# Designing a minibinder for a Gemmobacter ABM domain-containing protein

The target was an ABM domain-containing protein from Gemmobacter.

Target sequence: MTILKAILGSMLLMAPADAMAGNGGGAPGGVLELVRFRLVAGHDEGVFLAAAKGTEGLLAAQAGFVSRRLVSDGKGGWLDMVEWSSLDAAQRGAEQVMAEAAFAPFMAMIDPASVQMEHLPIRWQMGD

Starting binder sequence: NSTYTQFYILLLKAHAEDPEKRRKAKEEAKKFLKEMKEKEEKGELTEQEKRMVKKAKKILEELQ

Predicted complex (target, then binder):
């Protein structure tokens, strides 16, 4: 009668503390947004980096933002790598920041024809 | 490319410095809206797609 409910309640309360270990940016439900692109011809990379850094506050304010890395291959290819807590957070966050006027200089330098975008679920992650 | 990727590209074009590229973005917004209307008639629009349709309509209005 009541014994089974007590056992189930105890087992739920005994959820191991180590189940919370490793819950950094690689937690289940997280996604990595990858945006590959080239710049519009004639743009200076230093100017582009400054415009990209100018978007930092806009992204950091978005619900579910985790981290960002902007990388390049030294051959005119760029990859903007953004970690989000969920796919929905990534999509809502991008919609909101791209509507901001301060995001416009960054967007104006990206060649739209070169853009490739993926959202990839994070299956495992490590790092200090 | 997903519908989200198409919308992202449309937003980039709408922010181009070149007025001709912004005008072409208006034509692409009309095409995007037509595609979304067809999906809506089939009951296939997600909540994200409804938000993107609203934004694409705004882009069209701003590029007049």
């Amino acid at each position: 009668m009541t014994i089974l409910k007590a056992i189930l309640g105890s087992m739920l309360l005994m959820a191991p503390a180590d189940a919370m270990a490793g819950n950094g940016g690689g937690a289940p439900g997280g996604v990595l947004e990858l945006v590959r692109f080239r710049l519009v011809a004639g743009h200076d990379e230093g100017v582009f980096l400054a415009a990209a850094k100018g978007t930092e506050g806009l992204l950091a304010a978005q619900a579910g933002f985790v981290s960002r890395r902007l990388v390049s291959d030294g051959k005119g290819g760029w990859l903007d790598m953004v970690e989000w807590s969920s796919l929905d957070a990534a999509q809502r966050g991008a919609e909101q920041v791209m509507a901001e006027a301060a995001f416009a200089p960054f967007m104006a330098m990206i060649d739209p024809a070169s853009v490739q975008m993926e959202h990839l679920p994070i299956r495992w992650q490590m790092g200090d | 490319n997903s519908t989200y990727t198409q919308f992202y590209i449309l937003l980039l074009k709408a922010h181009a410095e070149d007025p001709e590229k912004r005008r072409k973005a208006k034509e692409e917004a009309k095409k995007f809206l037509k595609e979304m209307k067809e999906k809506e008639e089939k009951g296939e629009l997600t909540e994200q797609e409804k938000r993107m349709v609203k934004k694409a309509k705004k882009i069209l209005e701003e590029l007049q």

All structures and outcomes here were predicted by computer, and none was verified experimentally.

## The third helix and its neighbors in the first

The first candidate carried Gln48→Val and Arg51→Pro in the binder's third helix. Gln48 had hydrogen-bonded to target Gln91, while Arg51 had formed a salt bridge with target Glu95 beside the like-charged Arg92. The candidate was predicted to bind worse than the starting design, which remained the incumbent. It could not be placed reliably on the target. Neither new side chain could supply those polar interactions, and proline may have disrupted the helix.

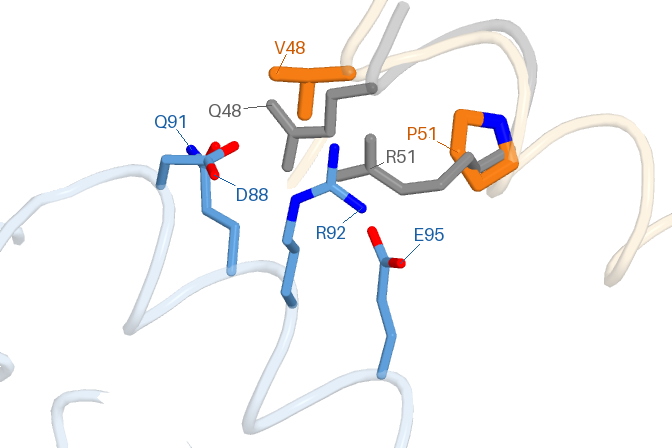
Arg51→Pro and Gln48→Val are overlaid on the earlier pose, with old side chains gray, new ones orange, and target Gln91, Arg92 and Glu95 blue. Dashes in these pictures mark polar contacts in a single prediction; the text follows the consensus of the predictions, so the two can differ.

Gln48→Arg and Arg51→Ser came next, with Lys13→Leu in the first helix, where lysine had rested against target Pro112. The calculation disfavored this set, and its binding geometry was uncertain. Losing the salt bridge while adding a positive charge at position 48 may have suited the target's polar patch poorly.

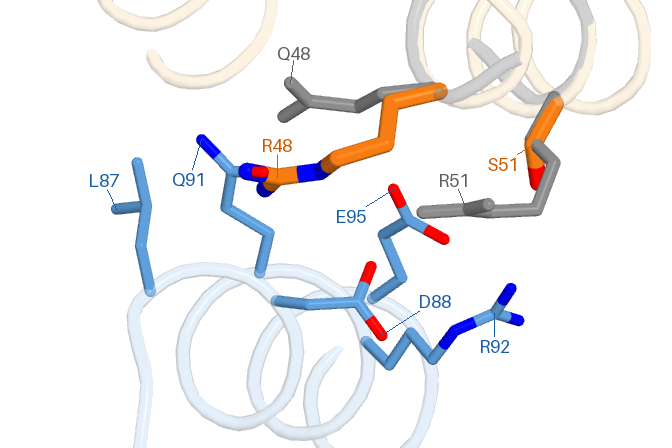
Arg51→Ser and Gln48→Arg are overlaid on the earlier pose near target Gln91, Arg92 and Glu95.

Tyr4→Trp, Leu11→Phe and Lys13→His all fell in the first helix. Tyr4 had lain against target Gln91, Met117 and His119, Leu11 against target Met98, and Lys13 against target Pro112. This candidate was inferior by the score and gave no dependable complex. The bulkier rings may have crowded the binding face.

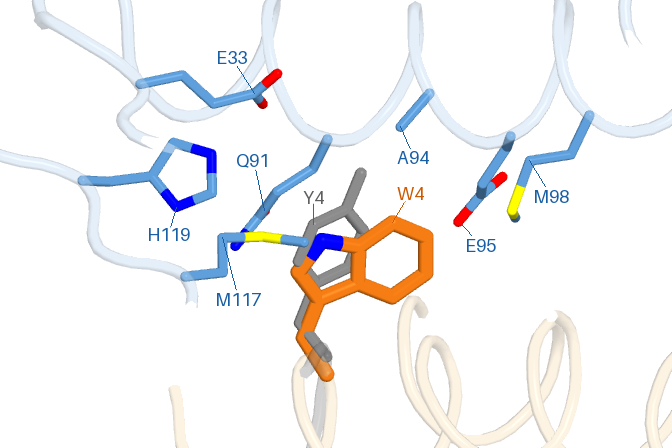
Tyr4→Trp is shown with target Gln91, Met117 and His119.

Another candidate combined Leu12→Trp, Arg51→His and Lys55→Ala. Leu12 had nestled among target Met107, Ile110 and Pro112, Arg51 had supplied the salt bridge, and Lys55 had grazed target Ala99. Predicted binding was worse, with no clear placement. Tryptophan was possibly too large for that hydrophobic patch, although the loss of Arg51 offered another explanation.

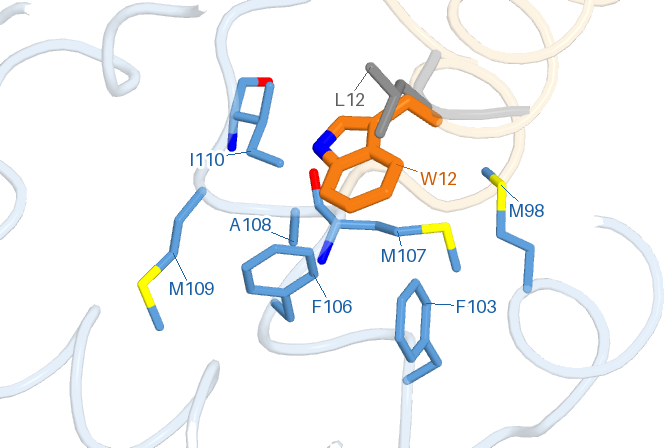
Leu12→Trp is superimposed on the earlier pose beside target Met107 and Ile110.

Leu11→Asn altered the residue facing target Met98, and was accompanied by Glu17→Ser in a binder loop and Lys55→Arg in the third helix. Glu17 and Lys55 had only brushed target Ala108 and Ala99, respectively. The calculation favored this candidate, which became the incumbent. Asn11 still met target Met98, now joined by binder Phe7, while Ser17 stayed peripheral and Arg55 settled against target Ala99. Arginine's longer reach may have helped, but no replacement could be credited alone.

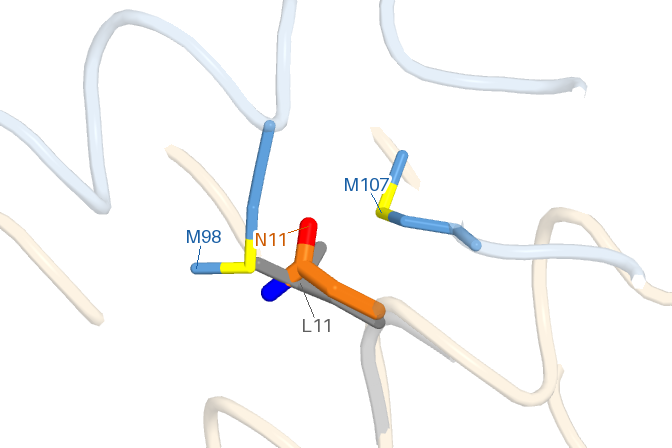
Leu11→Asn is shown with target Met98 and Met107.

## Along the binding face of the first helix

Ile9→Leu, His15→Arg and Arg51→Tyr were then tried together. Ile9 had contacted target Val115, His15 had lain on target Ala104 and Met107, and Arg51 had paired with target Glu95. The candidate was predicted to bind far worse, and no trustworthy arrangement emerged. Removal of the salt bridge was again a plausible contributor.

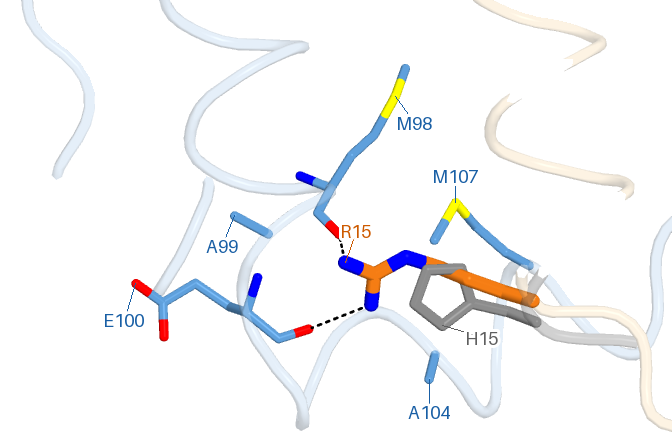
His15→Arg is shown near target Ala104 and Met107.

His15→Arg, at the same site over target Ala104 and Met107, was next paired with Arg55→Lys, replacing the arginine on target Ala99. The result was inferior by the score. Arg15 kept the histidine's contacts and hydrogen-bonded to the backbone of target Met98, Lys55 lay against target Glu95 instead of Ala99, and binder Tyr4 reached target Ala94. These gains perhaps failed to repay the loss of Arg55 or the cost of immobilizing a flexible Arg15.

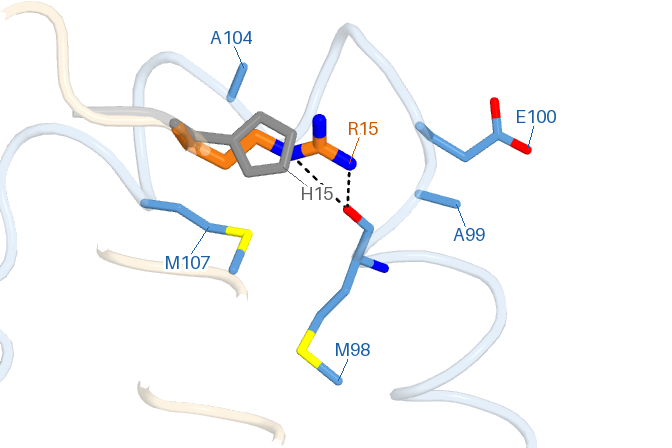
His15→Arg is shown with target Met98, Ala104 and Met107.

Ile9→Gln and Gln48→His changed the residues that touched target Val115 and hydrogen-bonded to target Gln91, respectively. Predicted binding was essentially unchanged, and the incumbent stayed. Gln9 shifted to target Pro112 and bonded to its backbone, while His48 bonded to target Gln91 and Glu95. The new hydrogen bonds may have merely balanced the lost hydrophobic contact.

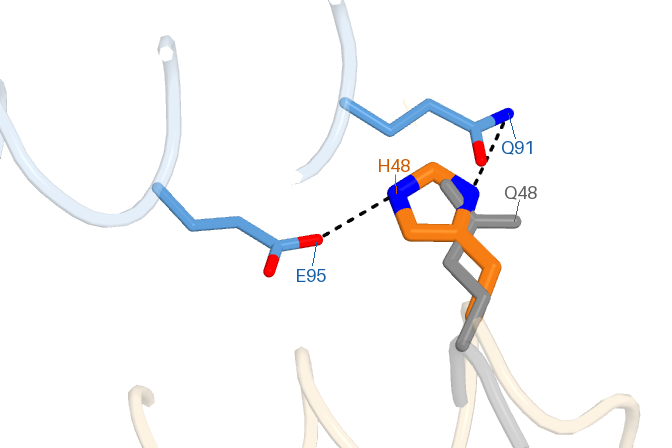
Gln48→His is shown with target Gln91 and Glu95.

Tyr4→Ile and Leu12→Val shortened two first-helix side chains, one lying on target Gln91, Met117 and His119, the other on target Met107, Ile110 and Pro112. The calculation disfavored the pair. Val12 kept the leucine's partners, but Ile4 only skimmed Met117 and His119. Binder Thr5, Phe7 and Asn11 gained contacts with target Met117, Glu95 and Met107, respectively, apparently too little to offset the looser fit at position 4 in this background.

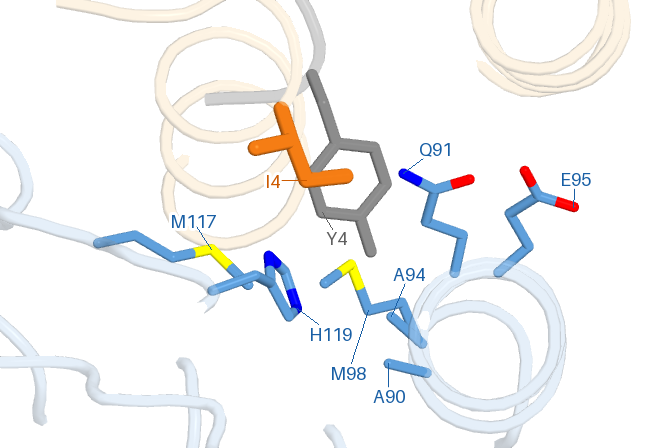
Tyr4→Ile is shown with target Gln91, Met117 and His119.

Asn11→Gly, Leu12→Ala and Gln48→Ile followed. The old residues had engaged, in turn, target Met98, the patch around target Ile110, and target Gln91. This candidate was far inferior by the score and lacked a credible bound structure. It probably stripped too much from the first helix, which glycine could also destabilize, and isoleucine could not replace the glutamine's hydrogen bond.

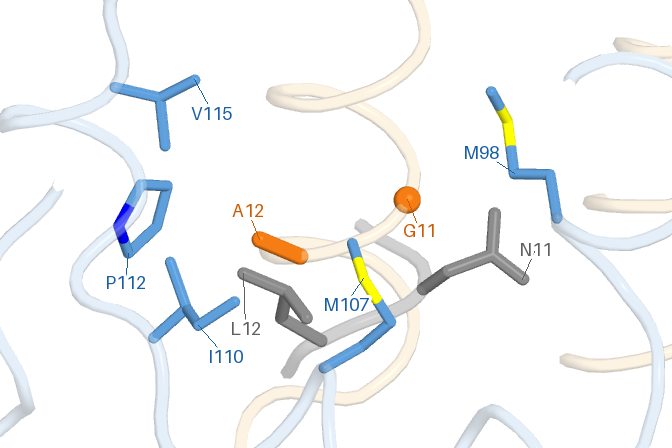
Leu12→Ala and Asn11→Gly are shown with target Met98, Met107, Ile110 and Pro112.

The next candidate joined Leu12→Val, Ser17→Glu and Gln48→His. Leu12 had occupied its hydrophobic patch, Ser17 had grazed target Ala108, and Gln48 had bonded to target Gln91. It was predicted to bind better and became the incumbent. Val12 retained target Met107, Ile110 and Pro112, Glu17 brushed target His43, and His48 leaned on target Gln91 while bonding to Glu95. Binder Thr5 now met target Met117 and bonded to its backbone, and binder Tyr8 reached target Met107. Since Val12 and His48 had each appeared without a net gain, the benefit probably depended on the combination.

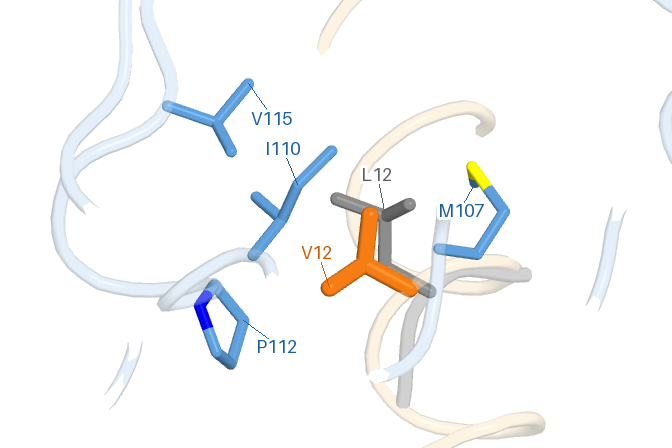
Leu12→Val is shown with target Met107, Ile110 and Pro112.

## The target's strand and adjoining loop

Tyr4→Ile and Ile9→Gln were applied to this new incumbent. Tyr4 had bonded to target Gln91 and touched His119, and Ile9 had rested on target Val115. The candidate was superior by the score, and both replacements were kept. Ile4 packed against target Met117, while Gln9 held Val115 and bonded to the backbone of target Pro112. Binder Asn11 reached target Met107 and His48 bonded to target Gln91, although binder Thr5 and Lys21 stopped packing against target Met117 and Pro112. The preceding changes may have seated the helix so that isoleucine could reach the nonpolar methionine.

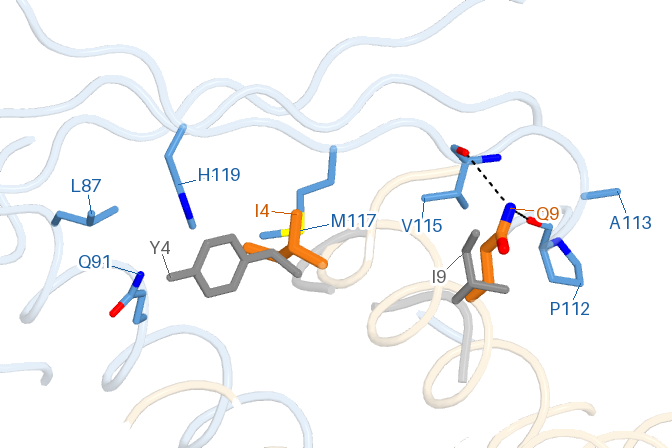
Tyr4→Ile and Ile9→Gln are shown with target Pro112, Val115, Met117 and His119.

Phe7→Glu and Tyr8→His were combined with Met52→Ile in the third helix. Phe7 had touched target Met98, Tyr8 had spanned target Val35, Met98, Met107, Val115 and Met117, and Met52 had scarcely reached target Glu95. The calculation strongly disfavored the candidate and left its placement unresolved. A charge and a polar ring were probably poor partners for such a greasy surface.

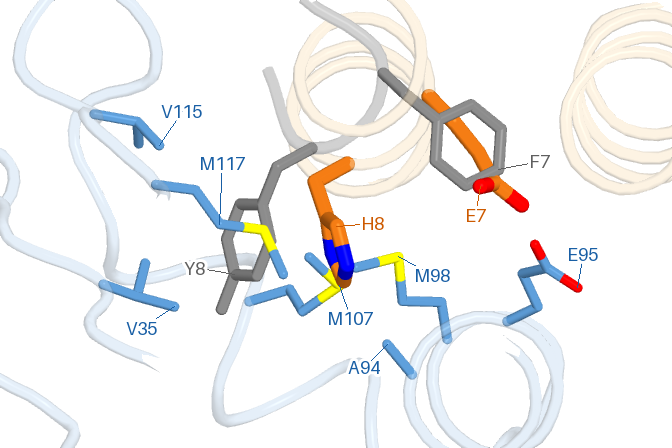
Tyr8→His and Phe7→Glu are overlaid on the earlier pose near target Val35, Met98, Val115 and Met117.

Tyr8→Ala removed that same broadly contacting ring, while Lys13→Ala trimmed the residue on target Pro112. Predicted binding improved, making this the incumbent. Ala8 touched only target Met117, Ala13 kept Pro112, and binder Ile4 gained target His119. Binder Phe7 and Asn11 lost target Met98 and Met107, respectively, and Gln9 lost its bond to target Pro112. The contacts did not explain the gain, though alanine may have stabilized the helix or allowed a closer approach.

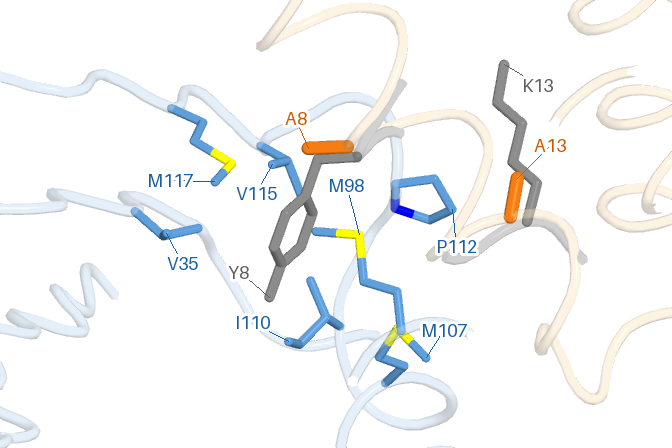
Tyr8→Ala and Lys13→Ala are shown with target Met98, Pro112 and Met117.

Ala8→Pro, Glu17→Ala and Lys21→Arg came next. Ala8 had faced target Met117, Glu17 had skirted target His43 and Ala108, and Lys21, in the second helix, was again touching target Pro112. The candidate was predicted to bind far worse, with no reliable docking. Proline, lacking the backbone hydrogen needed within a helix, was the likeliest cause.

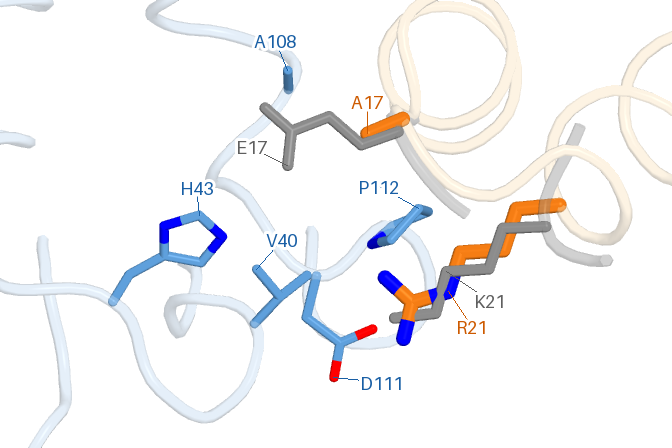
Lys21→Arg and Glu17→Ala are superimposed on the earlier pose beside target His43, Ala108 and Pro112.

Glu17→Ile and Lys21→Asn changed only those edge positions, near target His43 and Ala108 and on Pro112. The pair was inferior by the score. Neither new residue kept a consistent contact, although binder His15 gained target Ala108. Asparagine was probably too short to reach the proline as lysine had.

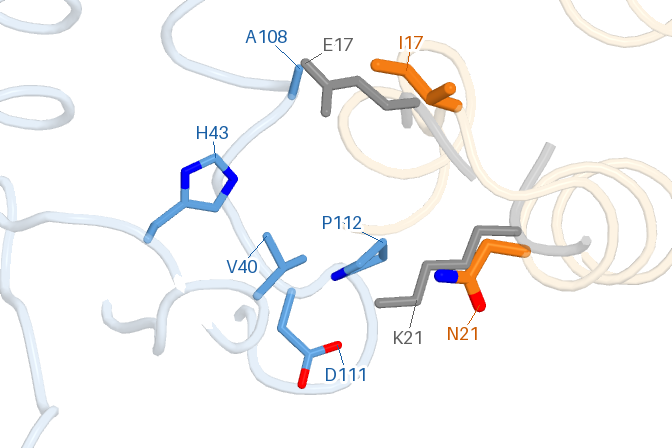
Lys21→Asn and Glu17→Ile are shown with target His43, Ala108 and Pro112.

Ile4→Gln, Gln9→Ile and Ala13→Tyr ran along the first helix. Ile4 had covered target Met117 and His119, Gln9 had touched target Pro112 and Val115 and bonded to the latter's backbone, and Ala13 had met target Pro112. The calculation heavily disfavored this set. Gln4 bonded to His119 but left Met117, Ile9 kept the packing without the hydrogen bond, and Tyr13 stayed on Pro112. Binder Ala8 also lost target Met117, and Arg55 exchanged target Ala99 for a bond to the backbone of Glu95. A weakened hold on the target's strand was a plausible reason.

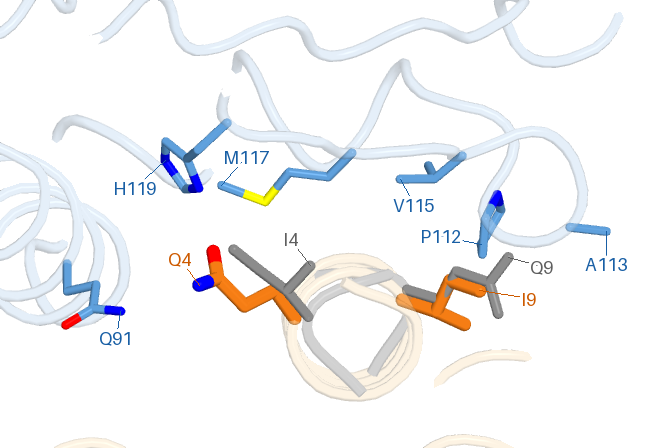
Gln9→Ile and Ile4→Gln are shown with target Pro112, Val115, Met117 and His119.

## The whole interface

The best design was the incumbent established by Tyr8→Ala and Lys13→Ala, which also carried Ile4, Gln9, Asn11, Val12, His48 and Arg55. It was predicted to bind far better than the start, with a confidently modelled interface.

Final binder sequence: NSTITQFAQLNVAAHAEDPEKRRKAKEEAKKFLKEMKEKEEKGELTEHEKRMVKRAKKILEELQ

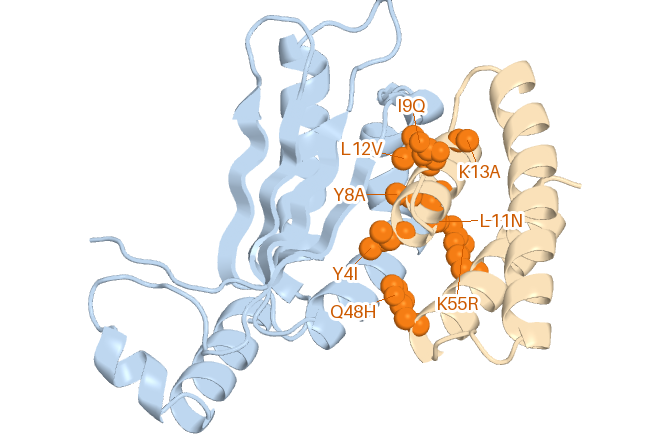
The final complex is shown with the target pale blue, the binder pale orange, and side chains that differ from the start as orange spheres.

The predictions favored a first helix with compact nonpolar side chains: Ile4 and Ala8 on target Met117, Val12 among target Met107, Ile110 and Pro112, and Ala13 on that proline. Around these, Thr5 and Gln9 bonded to the target backbone at Met117 and Val115, Asn11 and His15 covered target Met98 and Met107, and the long Lys21 reached target Pro112. In the third helix, the predictions favored polar partners: His48 for target Gln91, Arg51 for target Glu95, and Arg55 for target Ala99 and the Met98 backbone.

They disfavored candidates with proline or glycine within helices, tryptophan or alanine at binder position 12, glutamate and histidine at 7 and 8, or any replacement of Arg51. Because replacements always came in groups, these preferences remained inferences that depended on the surrounding sequence.